# Nanobody loops against a periplasmic protein

A leucine on one helix of the target, a periplasmic protein, was the meeting point for side chains from two loops of the starting binder, a 119-residue nanobody. All structures and binding outcomes here were computed, and none was measured.

Target sequence: MHGRLYLIALLLAGPALASEPSRYSYDEAPTDGYMYAVRYKQAKLACESLPDDLEADYAKAMRLTKEANPEFERTFVKGLAADLRWRKPATPEDQHLECDQSQHALRVTVSLARQWFPGAW

Starting nanobody: QVKLQESGGGLVQPGESLTLSCAVSVRDSVIVSLGWYRQAPGKQREMVASINIFGDTTYLDSVKGRFTVSRDNTKNTVKLQMNSLKPEDTAIYYCNARVAGDGDVRDYWGQGTQVTVSS

Backbone model:
């Protein structure tokens, strides 16, 4: 049981760890499509539905990043195929928490895209 | 799980238009692409039009300029606008969804809708 929370945190810890002030830069290209795909799949697995505005924002972030990164689509396909070893939480409360964490990861991703493509929003 | 329901087929005259629609229902998964395939009697099934998660479209050469695929992500609906229909467009049209679950990517198919363009 406790390992599940650690695994979820590890899956969500990628860019969050890289968001330390010394690693955060407007000049860095948005990273690969793998993380975009994994975060999106995690949210779709954990949440019954996503807010329409978040869906639209995430889709826009993906399109902008794909146009800027020639490797985006290839790594996105890898992320879609990835086995996340996801398991449905035992309680509604744990599922709600996991959904909230997953949506937060999407919102962070959108926020980074807004910083890298400011004229596009 | 994944359910696809086509509508909009029928019998039309050459030069007329039809709109096919497909409602897609998924749970715990990501729709990677939506599209339309067709199969005429005695022929292999062929891709007609496809639209991916980024909004990129791909068309069979013989339908380019006449057919338009579009996607409504809010309702998970894919449509095929078919203009300037010809007798050679007569076929059963199948909705296709490529869906990513945890650890796999699968294609799902509707039951098909008949389009007949009289000769």
């Amino acid at each position: 049981m406790h390992g599940r929370l650690y695994l979820i945190a590890l899956l969500l810890a990628g860019p969050a760890l890289a968001s330390e002030p010394s690693r955060y830069s407007y000049d860095e290209a948005p990273t690969d499509g793998y993380m975009y795909a994994v975060r999106y799949k995690q949210a779709k697995l954990a949440c019954e539905s996503l807010p329409d505005d978040l869906e639209a924002d995430y889709a826009k972030a993906m399109r902008l990043t794909k146009e800027a990164n020639p490797e985006f689509e290839r790594t996105f396909v890898k992320g879609l195929a990835a086995d996340l070893r996801w398991r449905k939480p035992a309680t509604p409360e744990d599922q709600h928490l996991e959904c909230d964490q997953s949506q937060h990861a999407l919102r962070v991703t959108v926020s980074l895209a807004r910083q890298w493509f400011p004229g596009a929003w | 799980q994944v359910k696809l329901q086509e509508s909009g087929g029928g019998l039309v005259q050459p030069g007329e238009s039809l709109t096919l629609s497909c409602a897609v229902s998924v749970r715990d998964s990501v729709i990677v692409s939506l599209g339309w395939y067709r199969q005429a009697p005695g022929k292999q099934r062929e891709m007609v039009a496809s639209i991916n998660i980024f909004g990129d479209t791909t068309y069979l050469d013989s339908v380019k300029g006449r057919f338009t695929v579009s996607r409504d992500n809010t309702k998970n609906t894919v449509k095929l606008q078919m203009n300037s229909l010809k007798p050679e467009d007569t076929a059963i049209y199948y909705c296709n969804a490529r869906v990513a679950g945890d650890g796999d990517v699968r294609d799902y198919w509707g039951q098909g809708t008949q389009v007949t363009v009289s000769s």

Numbering is sequential along each chain, without an antibody scheme. The leucine, Leu80, lay against binder Val30 and Val32 of CDR1 and Ala100 of CDR3. CDR2 covered a patch around target Phe76.

## CDR1 and CDR2 along the helices

The first step, Ser29Phe/Asp56Glu, replaced a CDR1 serine that grazed target Lys44 and a CDR2 aspartate that formed a salt bridge with target Lys66, near Glu73. The variant was predicted to be a far weaker binder than the starting design, which remained the current lead. No reliable binding pose emerged, and neither swap could be blamed individually.

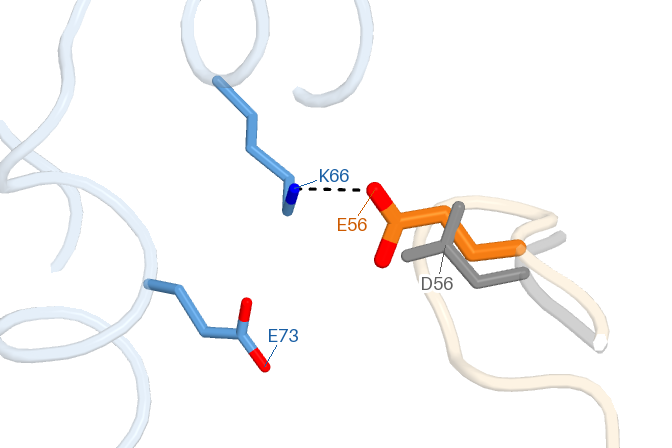
Asp56Glu near target Lys66 and Glu73, with the old side chain gray, the new one orange and target residues blue. Each close-up shows one of several predicted models, with close polar atoms joined by dashes; the text goes by what most predictions agree on, which may be fewer bonds.

Phe54Trp/Asp104Asn changed a CDR2 ring nestled among target Met62, Lys66, Phe72, Glu73 and Phe76, and a CDR3 aspartate that brushed target Ala81. In the prediction, this binder greatly underperformed the current lead and could not be placed with confidence. The larger indole may have crowded the patch, though it was never tried alone.

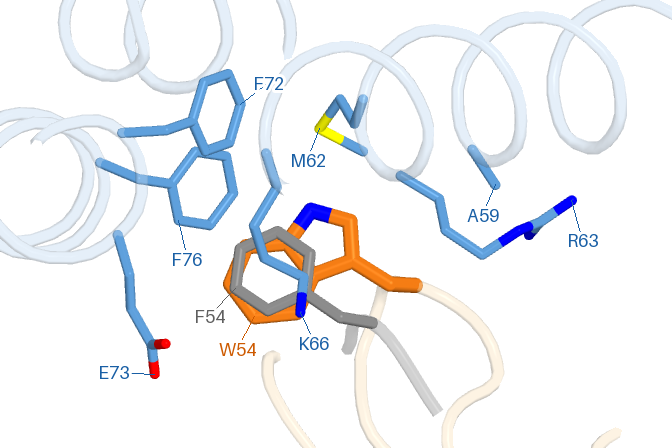
Phe54Trp among target Met62, Lys66, Phe72, Glu73 and Phe76.

Ser29Asp put an acid in place of the binder serine skirting target Lys44. The swap was computed to be highly detrimental to binding, leaving no dependable pose. Extra negative charge may have been unwelcome in a loop that already carried Asp28 and ran near target Glu48.

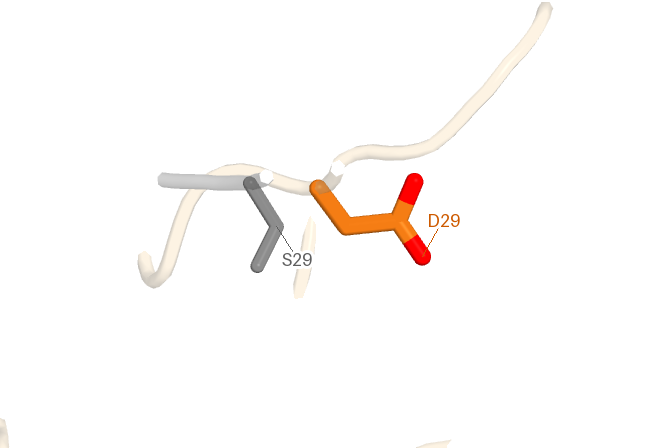
Ser29Asp, with no target residue close enough to draw.

Val32Ile/Asn52Arg enlarged both the CDR1 valine resting on target Leu80 and a CDR2 asparagine just within reach of target Glu73. Predicted affinity went down sharply. Although arginine could in principle pair with that glutamate, there was no trustworthy complex to explain the loss.

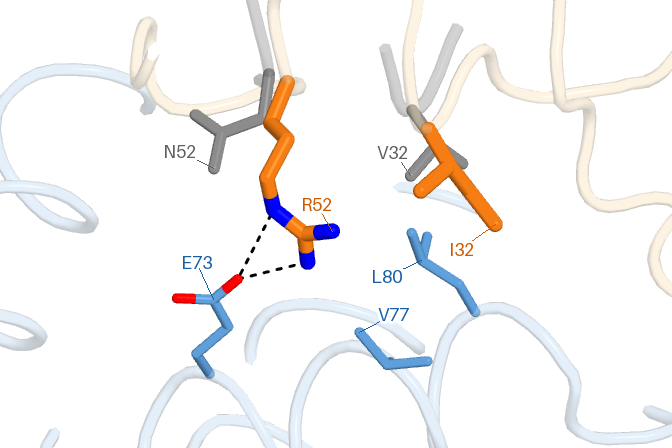
Val32Ile/Asn52Arg beside target Glu73, Val77 and Leu80.

Ser29Glu placed a longer acid at the binder's marginal contact with target Lys44. The computed call was that binding was far down, again without a settled pose. Acids of both lengths fared alike, which suggested a problem of charge more than reach.

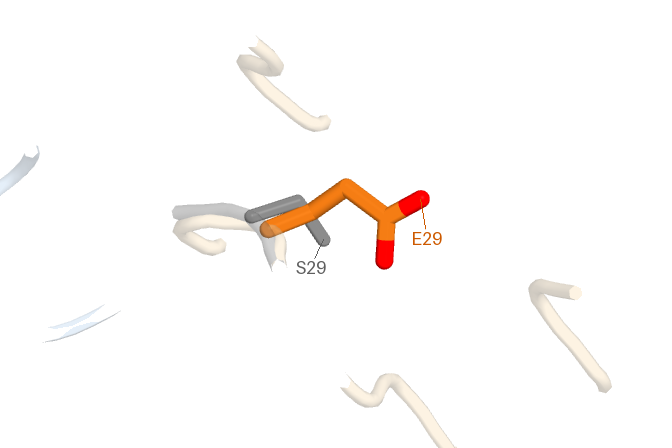
Ser29Glu, with no target residue near enough to show.

## The rim near target Ala81 and Glu48

Asp104Met removed the charge from the CDR3 residue brushing target Ala81. The model showed a loss in affinity relative to the current lead, still the starting design. Methionine made the same faint contact, so the contacts did not explain the drop.

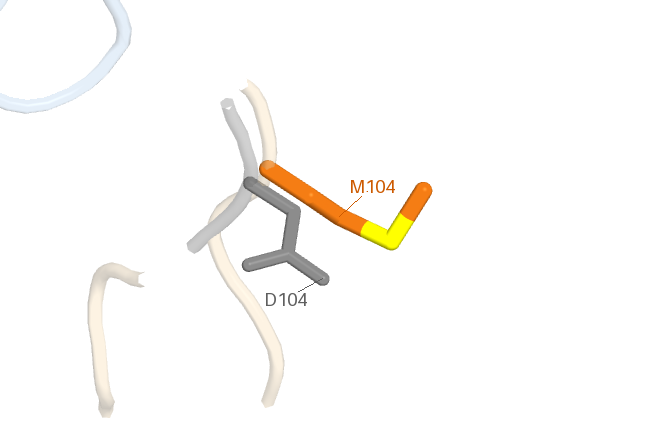
Asp104Met, with no target residue within drawing range.

Asp28Arg reversed the charge of a CDR1 residue that scarcely reached target Lys44 and Leu45. This variant was predicted to be a stronger binder and became the current lead. Arg28 formed a salt bridge with target Glu48, lay against Leu45 and hydrogen-bonded to that leucine's backbone. Its length and positive charge probably gained enough to offset the proximity of target Lys88.

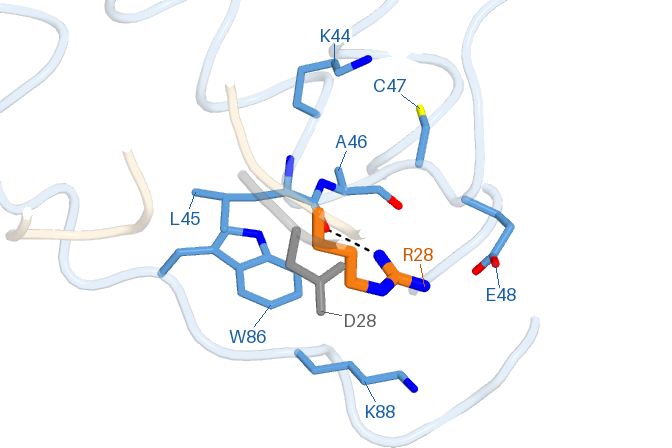
Asp28Arg with target Lys44, Leu45, Glu48 and Lys88.

Arg27Lys exchanged the neighboring binder residue, also paired with target Glu48, for another base. The binder bearing it performed like the current lead in the prediction, and Arg27 stayed. Lysine preserved the salt bridge, suggesting that either cation served here.

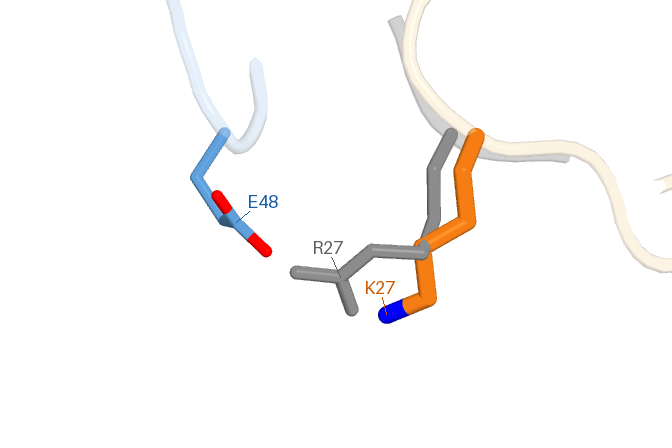
Arg27Lys opposite target Glu48.

## Around target Lys41 and the Asp83 loop

Asp102Ser altered a CDR3 residue that leaned on target Leu45 and Leu84 and hydrogen-bonded to the backbone of Leu84, Arg85 and Trp86, close to the like charge of Asp83. The swap was predicted to be neutral for binding and was not kept. Serine retained the Leu45 contact and made a backbone bond with Leu84, but the Arg85 and Trp86 bonds disappeared, and binder Val30, Gly103 and Val105 also lost contacts. Relief of repulsion may have balanced these losses.

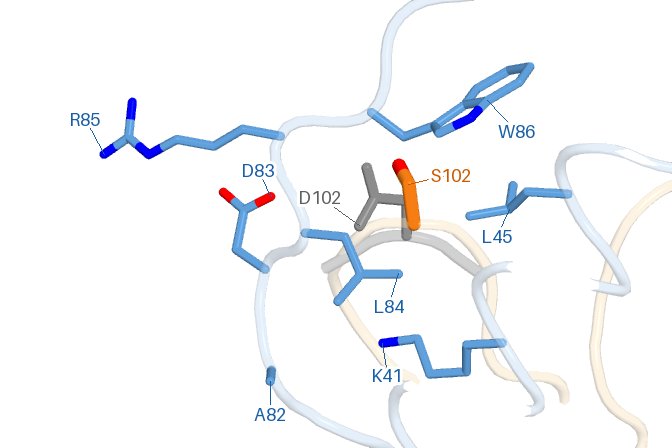
Asp102Ser by target Leu45 and the loop from Ala82 to Trp86.

Val30Pro replaced the CDR1 valine seated among target Tyr40, Lys41, Lys44 and Leu80. Predicted affinity fell. Proline no longer reached Lys44, binder Arg28 and Asp102 lost their packing against target Leu45, and Asp102 lost its bond to target Leu84. Despite a new backbone bond from binder Gly103 to target Ala81, the rigid ring probably unsettled the fit of the loops.

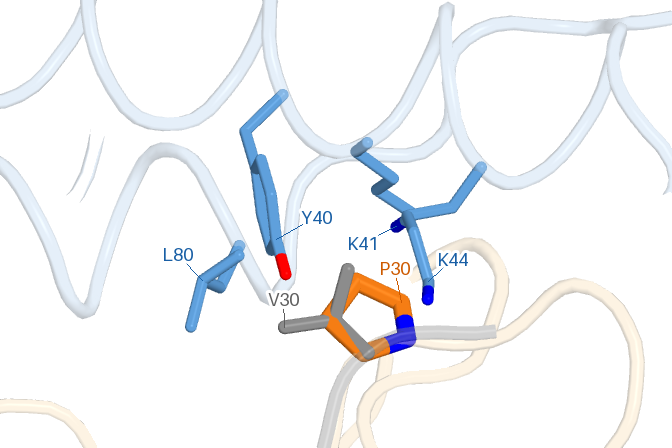
Val30Pro amid target Tyr40, Lys41, Lys44 and Leu80.

The next step, Asp102Asn/Gly103Gln, changed both the binder aspartate near target Asp83 and a glycine whose backbone bonded to that of target Ala82. The computed call was that binding was up, and both swaps joined the current lead. Asn102 kept bonds to the target backbone from Leu84 to Trp86, added one to Lys41 and rested on Leu45 and Trp86. Gln103 traded the Ala82 bond for contact with Asp83, while target Leu80 gained binder Val105 and lost Val30. A neutral amide plausibly preserved hydrogen bonding without the repulsion, but neither swap was isolated.

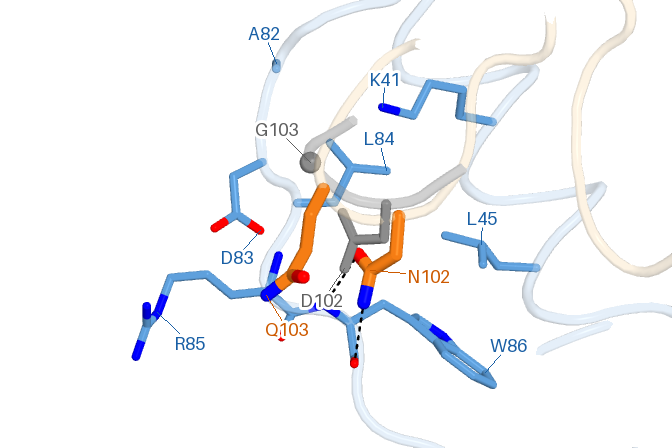
Asp102Asn/Gly103Gln with target Lys41, Leu45 and the stretch from Ala82 to Trp86.

Ser29Leu gave the binder a hydrophobic side chain where serine had skimmed target Lys44. Modelled affinity showed parity with the current lead, so serine remained. Leucine made equally little contact, and binder Arg28 eased away from target Leu45 and Lys88. The position apparently tolerated some uncharged bulk, at least in this background.

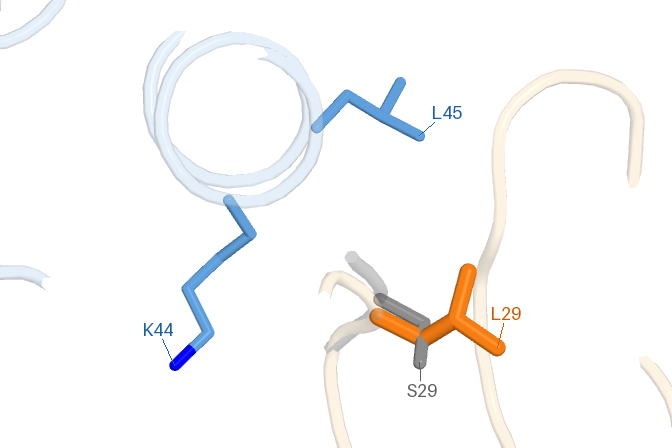
Ser29Leu near target Lys44 and Leu45.

## The helical face around target Glu73

Val32Tyr introduced an aromatic ring where the binder valine had touched only target Leu80. The result was predicted to be a stronger binder and became the current lead. Tyr32 spread across target Phe76, Val77 and Leu80 and hydrogen-bonded to Glu73. Binder Asn52 also bonded to Glu73, and Val30 regained Leu80. Tyrosine seemed well suited to a hydrophobic strip ending in a carboxylate.

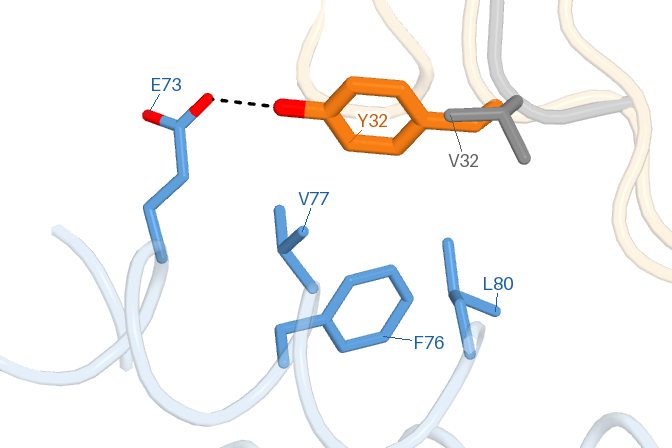
Val32Tyr along target Glu73, Phe76, Val77 and Leu80.

Asn52Phe/Asp56Ala removed two polar CDR2 groups, one hydrogen-bonded to target Glu73 and the other paired with target Lys66. This binder underperformed the current lead in the model. Neither replacement held a stable contact, so the lost polar pairings were the likely cost, in unknown shares.

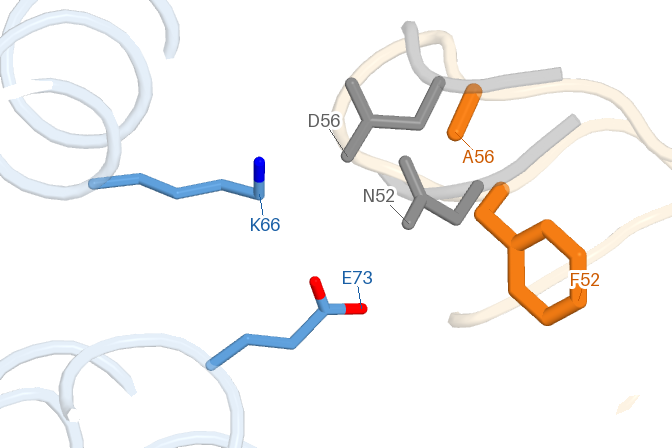
Asn52Phe/Asp56Ala facing target Lys66 and Glu73.

Phe54Tyr/Gly101Gln added a hydroxyl to the CDR2 ring by target Met62 and Phe76, and a side chain to the CDR3 glycine whose backbone bonded to target Lys41. The pair was predicted to be strongly detrimental to binding. Tyr54 kept the ring's contacts and added hydrogen bonds with target Arg63 and Glu73, whereas Gln101 found no lasting partner. Binder Tyr32 lost target Val77, and binder Asn52 lost its bond to Glu73. The hydroxyl may have competed for Glu73, or CDR3 may have needed glycine's flexibility; this step could not distinguish the two.

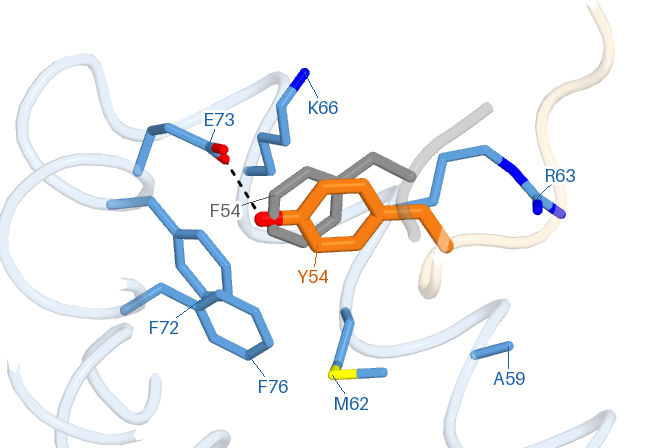
Phe54Tyr among target Met62, Arg63, Lys66, Phe72, Glu73 and Phe76.

## CDR1 beside target Leu45

Arg28Trp replaced the binder arginine that engaged target Leu45 and Glu48, near Lys88. Predicted affinity went down. Tryptophan only grazed target Lys44, Leu45, Cys47 and Glu48, suggesting that bulk could not substitute for the salt bridge and backbone hydrogen bond.

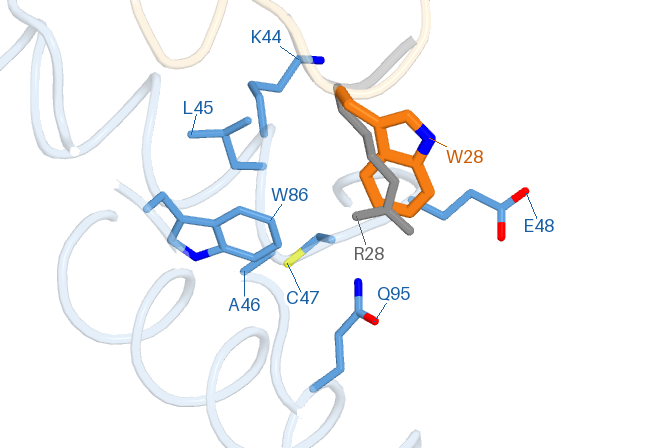
Arg28Trp beside target Lys44, Leu45, Cys47 and Glu48.

## The whole interface

The best design carried Asp28Arg/Val32Tyr/Asp102Asn/Gly103Gln. It was predicted to bind far better than the starting nanobody, with a confidently modelled interface.

Final nanobody: QVKLQESGGGLVQPGESLTLSCAVSVRRSVIYSLGWYRQAPGKQREMVASINIFGDTTYLDSVKGRFTVSRDNTKNTVKLQMNSLKPEDTAIYYCNARVAGNQDVRDYWGQGTQVTVSS

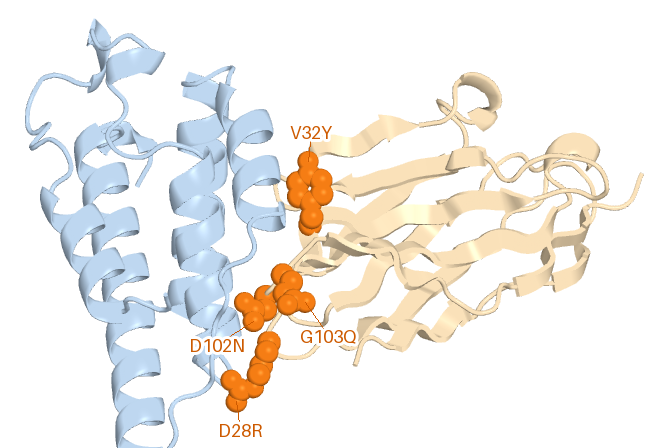
The final complex, with the target pale blue, the binder pale orange and side chains that differ from the start as orange spheres.

In CDR1, the predictions favored positive charge facing target Glu48, with arginine at binder position 28 and either arginine or lysine at 27. Along the helices they favored binder Val30 and Tyr32, the latter combining hydrophobic cover with a bond to target Glu73. The best-predicted CDR2 kept Ile53 and Phe54 on the hydrophobic patch, flanked by polar Asn52 and Asp56. In CDR3, the favored arrangement was Gly101 followed by the neutral amides Asn102 and Gln103, with Ala100 and Val105 against target Leu80.

The predictions disfavored acids at binder position 29, proline at 30, tryptophan at 28 and methionine at 104. Larger rings at 54 and the replacements tried at 52, 56 and 101 also appeared only in designs predicted to bind more weakly, though always alongside another swap.